Scientist: The target is the iron donor protein CyaY from Pseudomonadota: MSENNFDLIAENAIQAIMDKMENAEGAEDMELDLINGVLQAGFEDGSKIIINKQSPARQIWLASPLGPAHFSFDAESQSWRDDRSGEVLERVLERAMSQKLGTTIRLD

The starting antibody Fv, numbered sequentially along each chain, is: VH: EVQLVESGGGLVQPGGSLRLSCVASGFTFSDNSMNWVRQAPGKGLEWLSYINRSGSNTYYADSVKGRFTISRDNAKNSMYLQMNSLRAEDTAVYYCVRGKQLRTPTITFETIDSWGQGTLVTVSS VL: DIVMTQSPLSLPVTPGEPASISCRSSQSLLFFGYSFLDWYLQKPGQSPQLLIYLASSRFSGVPDRFSGSGSGTDFTLKISRVEAEDVGVYYCMQNVGWYTFGQGTRLEIK

The two are predicted to dock like this:
């Protein structure tokens, strides 16, 4: 994917992720912010989840207390998948949010 | 009305240099990426170079990498192509081409939509 | 580089009859549920103009007699009833990587 189209598509994906996080039941204690393409979720203990694009790598990167994850778009499944584990971005994000919030979070 | 006007074409000897200009009007130039595309006489289209809206990122086709430099001056609504070490195979009409963001219900992407009328570059001894 | 191959290279047509132009890519153009393929028309003495984007979407102002279809690697541009103003060279272009064009199909009235 050329970098120009990756940038636009990744920005749309991050906005969609933010919308899902905003609507998640049980996430009242999370502060959510999207500034300059960086999506940041803050929690009461001061920890954060950070999601941004990495255009040279054609990836969306997630940093959380669970560690880093680097997602590439998989054309066959039409989903963002961690380049090491193969996990879908939304499932990794649910796990990180659930750990911080002490309840099961769904992003569906 | 979107207008893109190229200038600076002409006859140049092999190994020479030439600078093309493109002046834009009818839209907010600094909101759009820009491209150069060429067409040799009687031949097809070849994309050459891209510059993002701020000018911070540039890309080149392998055929011109290292010889051509794209730049822009958003204050002057202008884009440029510096062409060095010109060869006979660089003979073509050169088009200034606007990048346009388009939307579907699920994605935003970019393609090329508006083309200038072109300026002819002839490289001949 | 992604190679784009068009057929036929020359297409004589009778006015009022349909026309069909094929384009094939060396790699799949399908990403995020869309095929990143555009069609352009270059009328005689003019610069190219965008007709179709994402394989099947008509650009603003393009008559509905133009339609695009296909997915992945194989694409078709159809003109349901050719008019004299449709004469020119048609190019497909991939938009997955930096733009590469097919070699062109010259549509002409016979």
């Amino acid at each position: 994917m050329s970098e120009n189209n990756f940038d636009l598509i990744a920005e749309n994906a991050i906005q969609a992720i933010m919308d899902k996080m905003e609507n998640a039941e049980g996430a009242e204690d999370m502060e959510l912010d999207l500034i300059n393409g960086v999506l940041q979720a803050g929690f009461e203990d001061g920890s954060k989840i950070i999601i941004n694009k990495q255009s040279p790598a054609r990836q969306i990167w997630l940093a959380s207390p669970l560690g880093p994850a680097h997602f590439s778009f998989d054309a066959e499944s039409q989903s963002w998948r961690d380049d090491r584990s193969g996990e879908v971005l939304e499932r990794v994000l649910e796990r990180a949010m659930s750990q911080k919030l002490g309840t099961t979070i769904r992003l569906d | 009305e979107v207008q893109l006007v190229e200038s600076g074409g002409g006859l140049v000897q092999p190994g020479g240099s030439l600078r093309l200009s493109c002046v834009a009007s009818g839209f907010t130039f600094s909101d759009n990426s820009m491209n150069w595309v060429r067409q040799a006489p009687g031949k097809g289209l070849e994309w050459l170079s891209y510059i993002n809206r701020s000018g911070s990122n540039t890309y080149y086709a392998d055929s011109v990498k290292g010889r051509f430099t794209i730049s822009r001056d958003n204050a002057k609504n202008s884009m440029y192509l510096q062409m060095n070490s010109l060869r006979a195979e660089d003979t073509a009409v050169y088009y200034c081409v606007r990048g346009k963001q388009l939307r579907t219900p699920t994605i935003t992407f970019e393609t090329i939509d508006s083309w200038g009328q072109g300026t002819l570059v002839t490289v001949s001894s | 580089d992604i190679v784009m191959t068009q057929s036929p290279l020359s297409l004589p047509v009778t006015p009022g009859e349909p026309a069909s132009i094929s384009c094939r890519s060396s790699q799949s153009l399908l990403f995020f549920g869309y095929s990143f393929l555009d069609w352009y028309l270059q009328k005689p003495g003019q610069s190219p103009q965008l007709l179709i984007y994402l394989a099947s979407s008509r650009f603003s102002g393009v008559p509905d007699r133009f339609s695009g279809s296909g997915s992945g690697t194989d694409f078709t541009l159809k003109i349901s009833r050719v008019e004299a103003e449709d004469v020119g060279v048609y190019y497909c272009m991939q938009n997955v990587g930096w733009y590469t064009f097919g070699q062109g199909t010259r549509l002409e009235i016979k």

Colleague: All the structures and outcomes here are model predictions, untested by experiment.

Scientist: True or false: relative to the starting template, heavy-chain I107→L would favor binding.

Colleague: False; predicted binding is about the same. In CDR-H3, I107 only grazes the target's N12, while leucine rests against its helical I9. The two side chains match in size and greasiness, and the new contact brings no clear gain, so isoleucine stays.

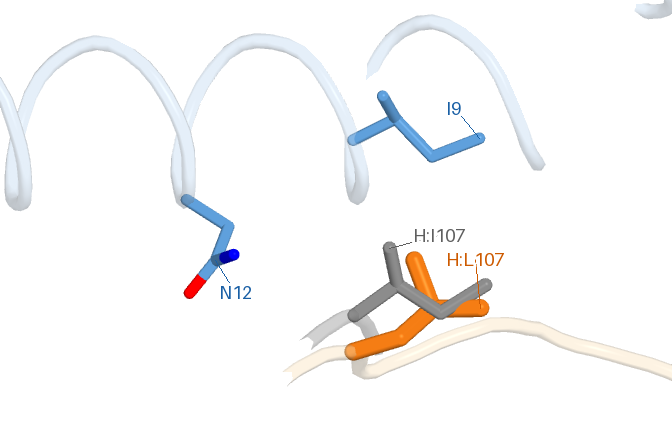
Heavy-chain I107→L near the target's I9 and N12, with the old side chain gray, the new one orange and target residues blue. Throughout, dashed lines are the polar contacts of just the one model drawn; a bond that most other predictions lack is treated as absent in the text.

Scientist: Tell me plainly whether heavy-chain Q101→R helps or harms.

Colleague: Neither, really, in the model. This CDR-H3 glutamine lies against L8 on the target's helix, and so does arginine. Both have methylene groups that can cover a leucine, which may matter more than the charge at the tip. The template keeps Q101.

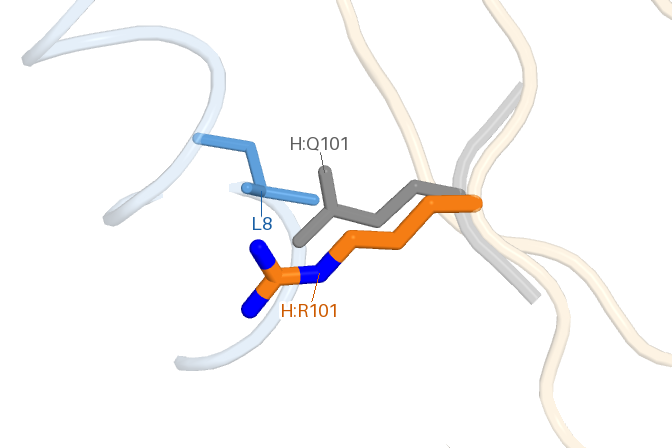
Heavy-chain Q101→R beside the target's L8.

Scientist: Rank heavy-chain I107→S against the template. Which binds more strongly?

Colleague: The template is predicted to. With serine, the model finds no reliable placement for the antibody. Isoleucine's light touch on the target's N12 hardly explains that, but since leucine is tolerated, hydrophobic bulk may help shape CDR-H3.

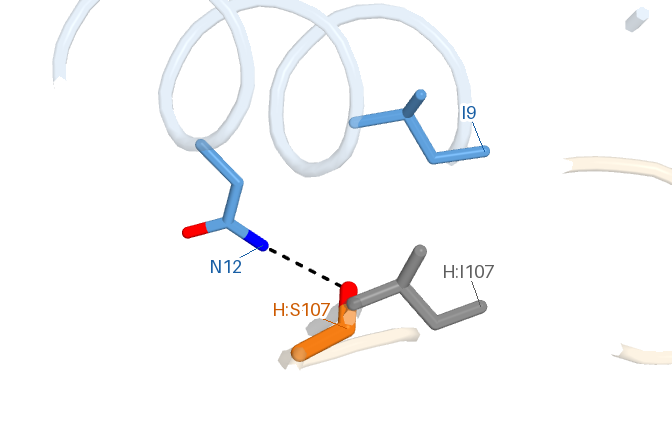
Heavy-chain I107→S with the target's I9 and N12.

Scientist: I'm thinking about heavy-chain Q101→S. Worth it?

Colleague: Probably not; binding is predicted to fall. The docking becomes uncertain, so there are no new contacts to read. Glutamine and arginine both reach the target's L8, and serine is plausibly too short.

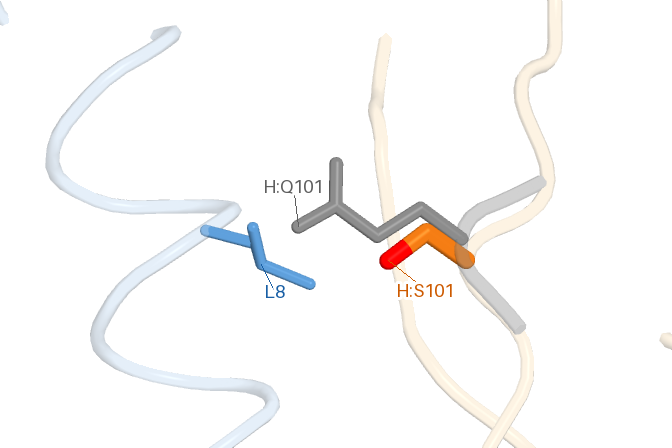
Heavy-chain Q101→S next to the target's L8.

Scientist: True or false: heavy-chain E110→Y would improve on the template.

Colleague: False; it is expected to weaken binding. E110, in CDR-H3, hydrogen-bonds to the target's N4 and has a backbone hydrogen bond with N5, where a loop runs into the helix. Tyrosine leaves the complex poorly defined, perhaps because a bulky ring cannot stand in for a carboxylate among those polar groups.

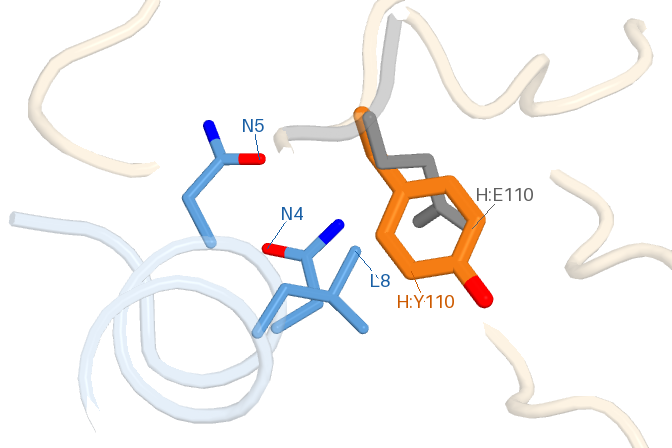
Heavy-chain E110→Y with the target's N4, N5 and L8.

Scientist: Does heavy-chain Y50→T help or harm?

Colleague: It harms predicted binding. The CDR-H2 tyrosine leans on the target's N4, and with threonine no dependable arrangement emerges. A short, branched side chain probably cannot span the same gap. Y50 stays.

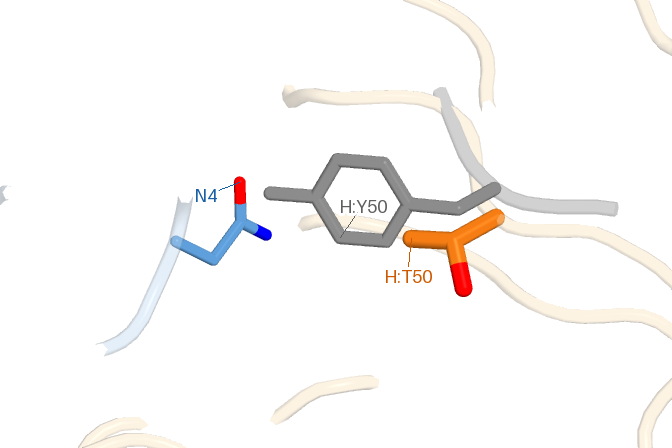
Heavy-chain Y50→T near the target's N4.

Scientist: Which ranks higher for binding, light-chain F32→S or the template?

Colleague: The template is modelled as stronger. F32, in CDR-L1, nestles among the target's M1, I9, F73 and W80, with a backbone hydrogen bond to Q78. That largely nonpolar patch, where helix meets sheet, suits an aromatic ring. Serine offers little to cover it, which may be why the model can no longer settle on a binding mode.

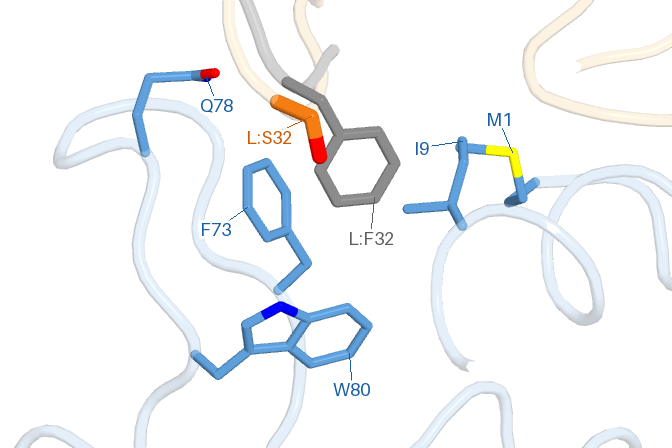
Light-chain F32→S with the target's M1, I9, F73, Q78 and W80.

Scientist: Is light-chain N95→L worth a step?

Colleague: Probably, yes. A gain in binding is predicted. In CDR-L3, asparagine makes both a side-chain and a backbone hydrogen bond with the target's N5, and leucine keeps only the backbone one. Meanwhile, the target's E3 trades its hydrogen bond with heavy-chain Y59 for one with light-chain W98. The amide seems dispensable, though these contacts don't clearly explain the gain. The template now carries L95.

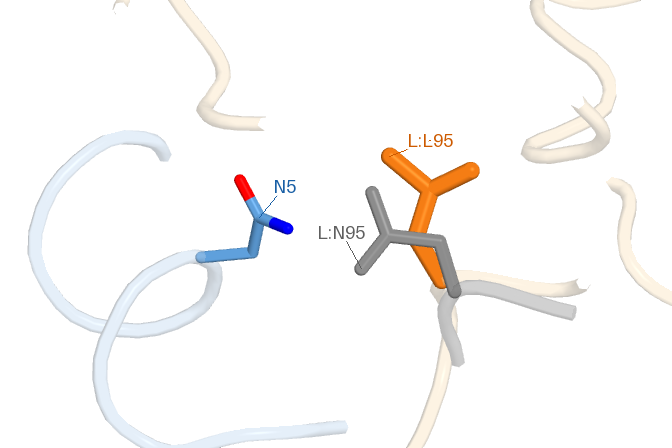
Light-chain N95→L beside the target's N5.

Scientist: True or false: light-chain L95→H would favor binding over that template.

Colleague: False; the prediction is weaker binding. Leucine's backbone bond to the target's N5 gives way to an uncertain fit. A rigid imidazole ring may be awkward where asparagine and leucine both sit, so L95 remains.

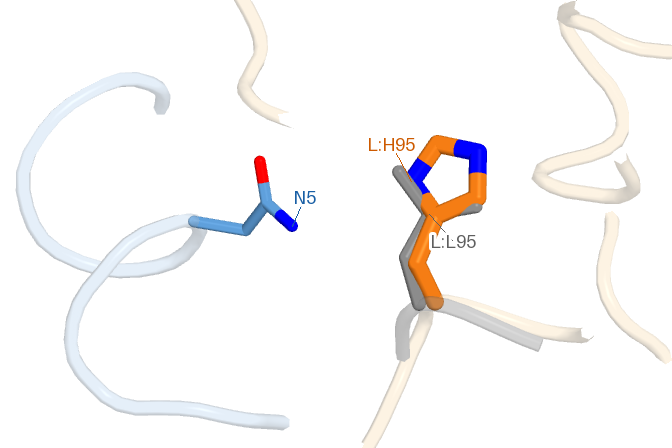
Light-chain L95→H beside the target's N5.

Scientist: Plainly, does light-chain F31→M help or harm?

Colleague: It harms, according to the model. In the current template, this CDR-L1 ring touches the target's M1, F73 and A75. Methionine is also hydrophobic, yet gives no trustworthy docking. I'd infer that this surface prefers a flat, rigid ring to a flexible chain.

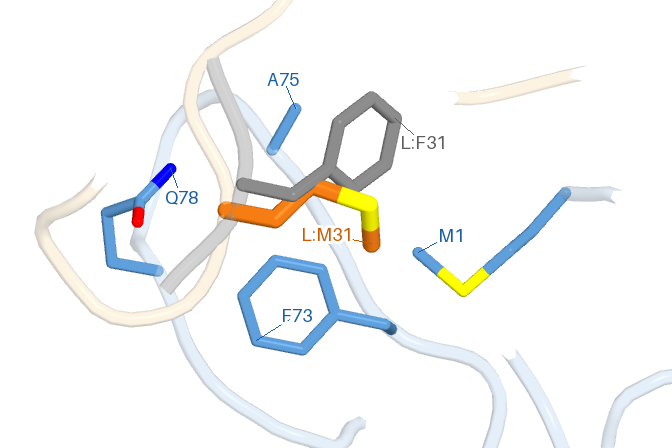
Light-chain F31→M with the target's M1, F73, A75 and Q78.

Scientist: Rank light-chain F36→Y against the template.

Colleague: The variant appears stronger in the prediction. In CDR-L1, phenylalanine contacts the target's I9, while tyrosine lies against both I9 and N5. Its hydroxyl may suit this partly polar face of the helix.

The antibody also shifts. Heavy-chain Y50 leaves the target's N4 to rest on and hydrogen-bond with E3, which heavy-chain N57 now bonds to as well. Heavy-chain Q101 loses the target's L8, and heavy-chain E110 loses its bond to N4. The benefit may come from that whole rearrangement. Y36 joins L95 in the template.

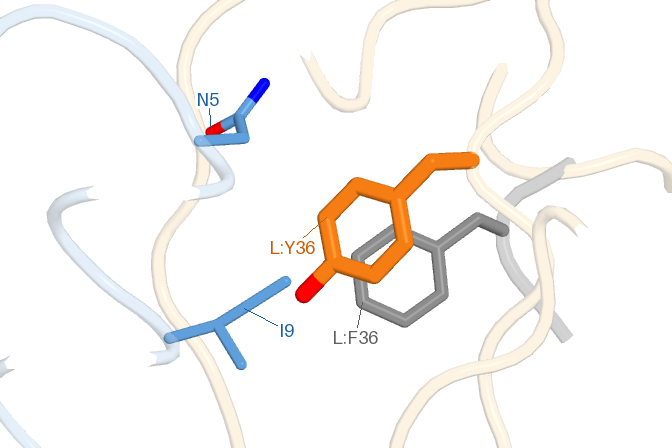
Light-chain F36→Y with the target's N5 and I9.

Scientist: What about light-chain V96→L? Worth it?

Colleague: Probably not; predicted binding falls sharply. By now, V96 in CDR-L3 makes a backbone-to-backbone hydrogen bond with the target's F6. Leucine has the same backbone atoms, yet the complex loses definition. With the main chains so close, the longer side chain may lack room, or valine's branching may help hold the loop's shape.

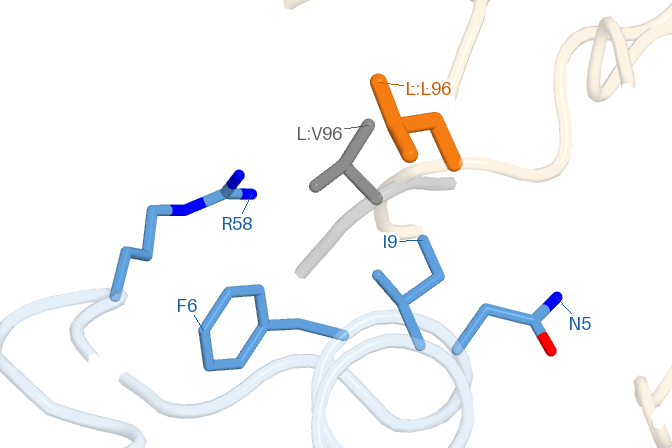
Light-chain V96→L with the target's N5, F6, I9 and R58.

Scientist: True or false: light-chain Y36→I would strengthen binding.

Colleague: False; a large loss is predicted. Tyrosine spans the target's N5 and I9, whereas isoleucine yields no convincing placement. Both phenylalanine and tyrosine support an interface here, so a ring's reach and flat face seem to count for more than hydrophobicity alone.

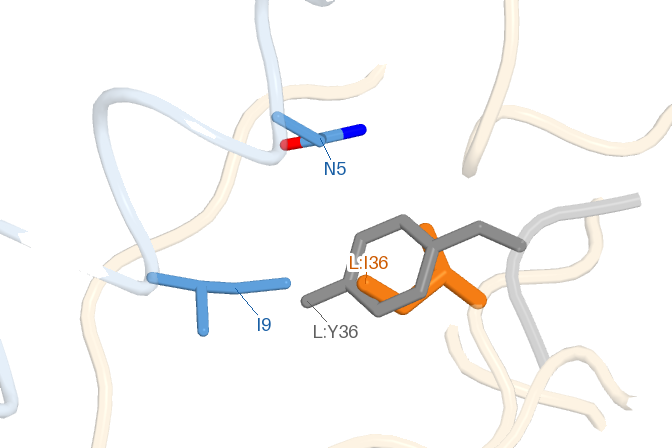
Light-chain Y36→I with the target's N5 and I9.

Scientist: Tell me whether heavy-chain Y50→M helps or harms.

Colleague: It harms computed binding. Tyrosine now hydrogen-bonds to the target's E3 and rests against it, while methionine makes no lasting contact. Heavy-chain N57 and Y59 lose E3 too. Heavy-chain T108 gains a backbone bond to the target's N12 and light-chain F32 meets its W80, but these apparently don't compensate. Like threonine earlier, methionine lacks a long ring tipped with a hydroxyl, which seems to organize this CDR-H2 cluster.

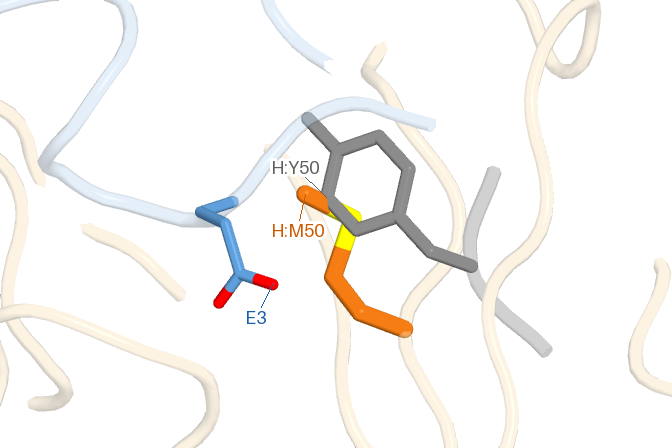
Heavy-chain Y50→M near the target's E3.

Scientist: Which binds more strongly, light-chain S57→N or the template?

Colleague: Neither; they look equivalent in the model. Neither serine nor asparagine at this CDR-L2 position keeps in contact with the target, so swapping small polar groups has little to act on. The template is unchanged.

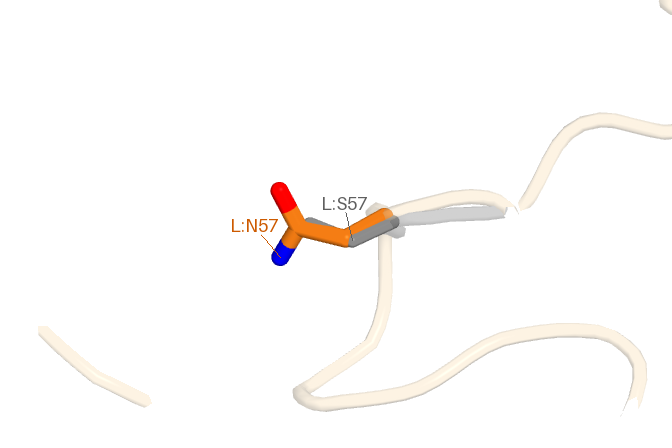
Light-chain S57→N, with no target residue close enough to draw.

Scientist: I'm considering light-chain G97→Y. Worth it?

Colleague: Probably, yes. A large gain in binding is predicted. The CDR-L3 glycine only brushes the target's N4 and R58. Tyrosine settles against F6 on the target's helix and R58 on a strand. Rings pair well with both phenylalanine and arginine, so it plausibly fills space that glycine leaves empty. Light-chain I2 gives up its contact with the target's R58, and light-chain F32 picks up the target's I9. Y97 goes into the template.

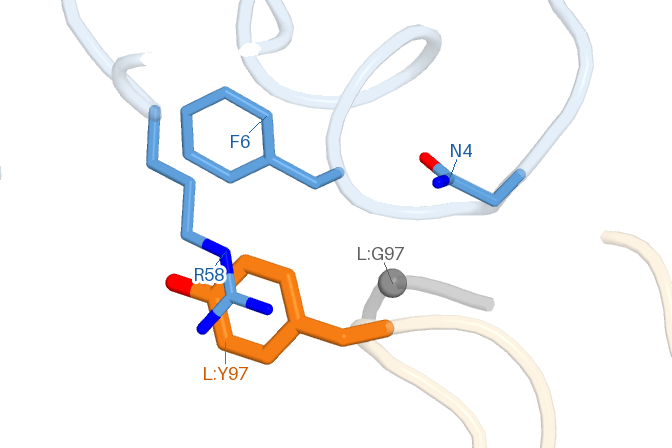
Light-chain G97→Y with the target's N4, F6 and R58.

Scientist: True or false: light-chain L95→S would favor binding.

Colleague: False; predicted binding is essentially unaffected. Serine keeps the backbone bond to the target's N5, although the target's E3 loses its hydrogen bond with heavy-chain N57 and its contact with heavy-chain Y59. So leucine's hydrophobic bulk seems unnecessary in this template, and its earlier advantage over asparagine remains unexplained. L95 stays.

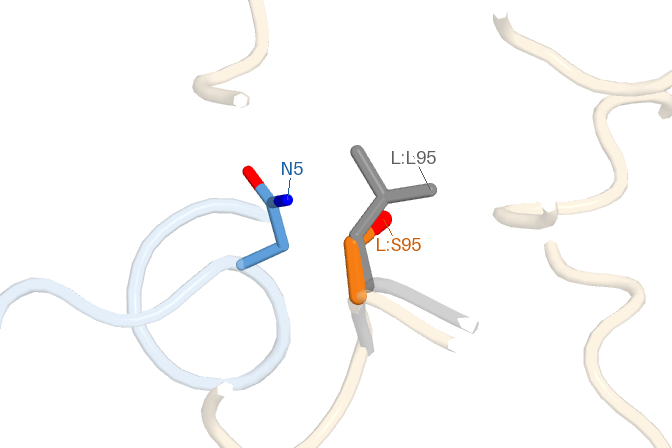
Light-chain L95→S beside the target's N5.

Scientist: Which design comes out best overall?

Colleague: The one with light-chain F36→Y/N95→L/G97→Y. It is predicted to bind far better than the start, with a confidently modelled interface: VH: EVQLVESGGGLVQPGGSLRLSCVASGFTFSDNSMNWVRQAPGKGLEWLSYINRSGSNTYYADSVKGRFTISRDNAKNSMYLQMNSLRAEDTAVYYCVRGKQLRTPTITFETIDSWGQGTLVTVSS VL: DIVMTQSPLSLPVTPGEPASISCRSSQSLLFFGYSYLDWYLQKPGQSPQLLIYLASSRFSGVPDRFSGSGSGTDFTLKISRVEAEDVGVYYCMQLVYWYTFGQGTRLEIK

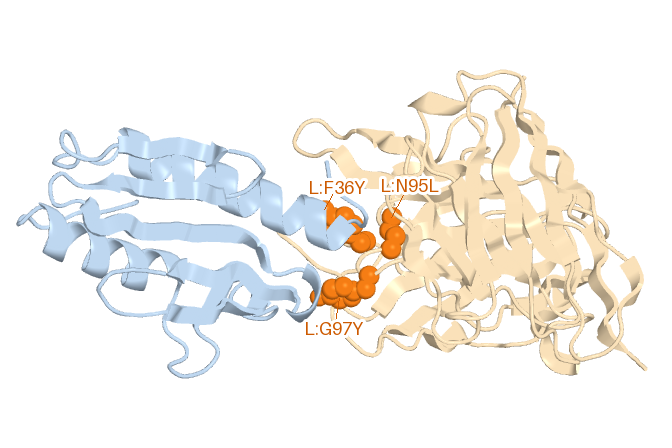
The whole final complex, with the target pale blue, the antibody pale orange and side chains that differ from the start as orange spheres.

Scientist: So what does this target want from a binder?

Colleague: The predictions favor aromatic rings around its N-terminal helix and the neighboring strands. Light-chain F31 and F32 cover the target's I9 and F73, light-chain Y36 lies over its N5 and I9, and light-chain Y97 meets its F6 and R58. In the target's N-terminal loop, E3 takes hydrogen bonds from heavy-chain Y50 and N57, with heavy-chain Y59 and light-chain W98 alongside.

Backbone hydrogen bonds complete the fit: light-chain L30 and F32 to the target's Q78, light-chain L95 and heavy-chain E110 to its N5, and light-chain V96 to its F6. Side chains still matter there. The predictions favor compact valine at light-chain 96, leucine or serine over histidine at light-chain 95, and, in the starting template, glutamate over tyrosine at heavy-chain 110.

They argue against shrinking heavy-chain 101 or 107 to serine, at least in that starting template, and against replacing the rings at light-chain 31, 32 and 36 or heavy-chain 50 with small or non-aromatic side chains, even hydrophobic ones.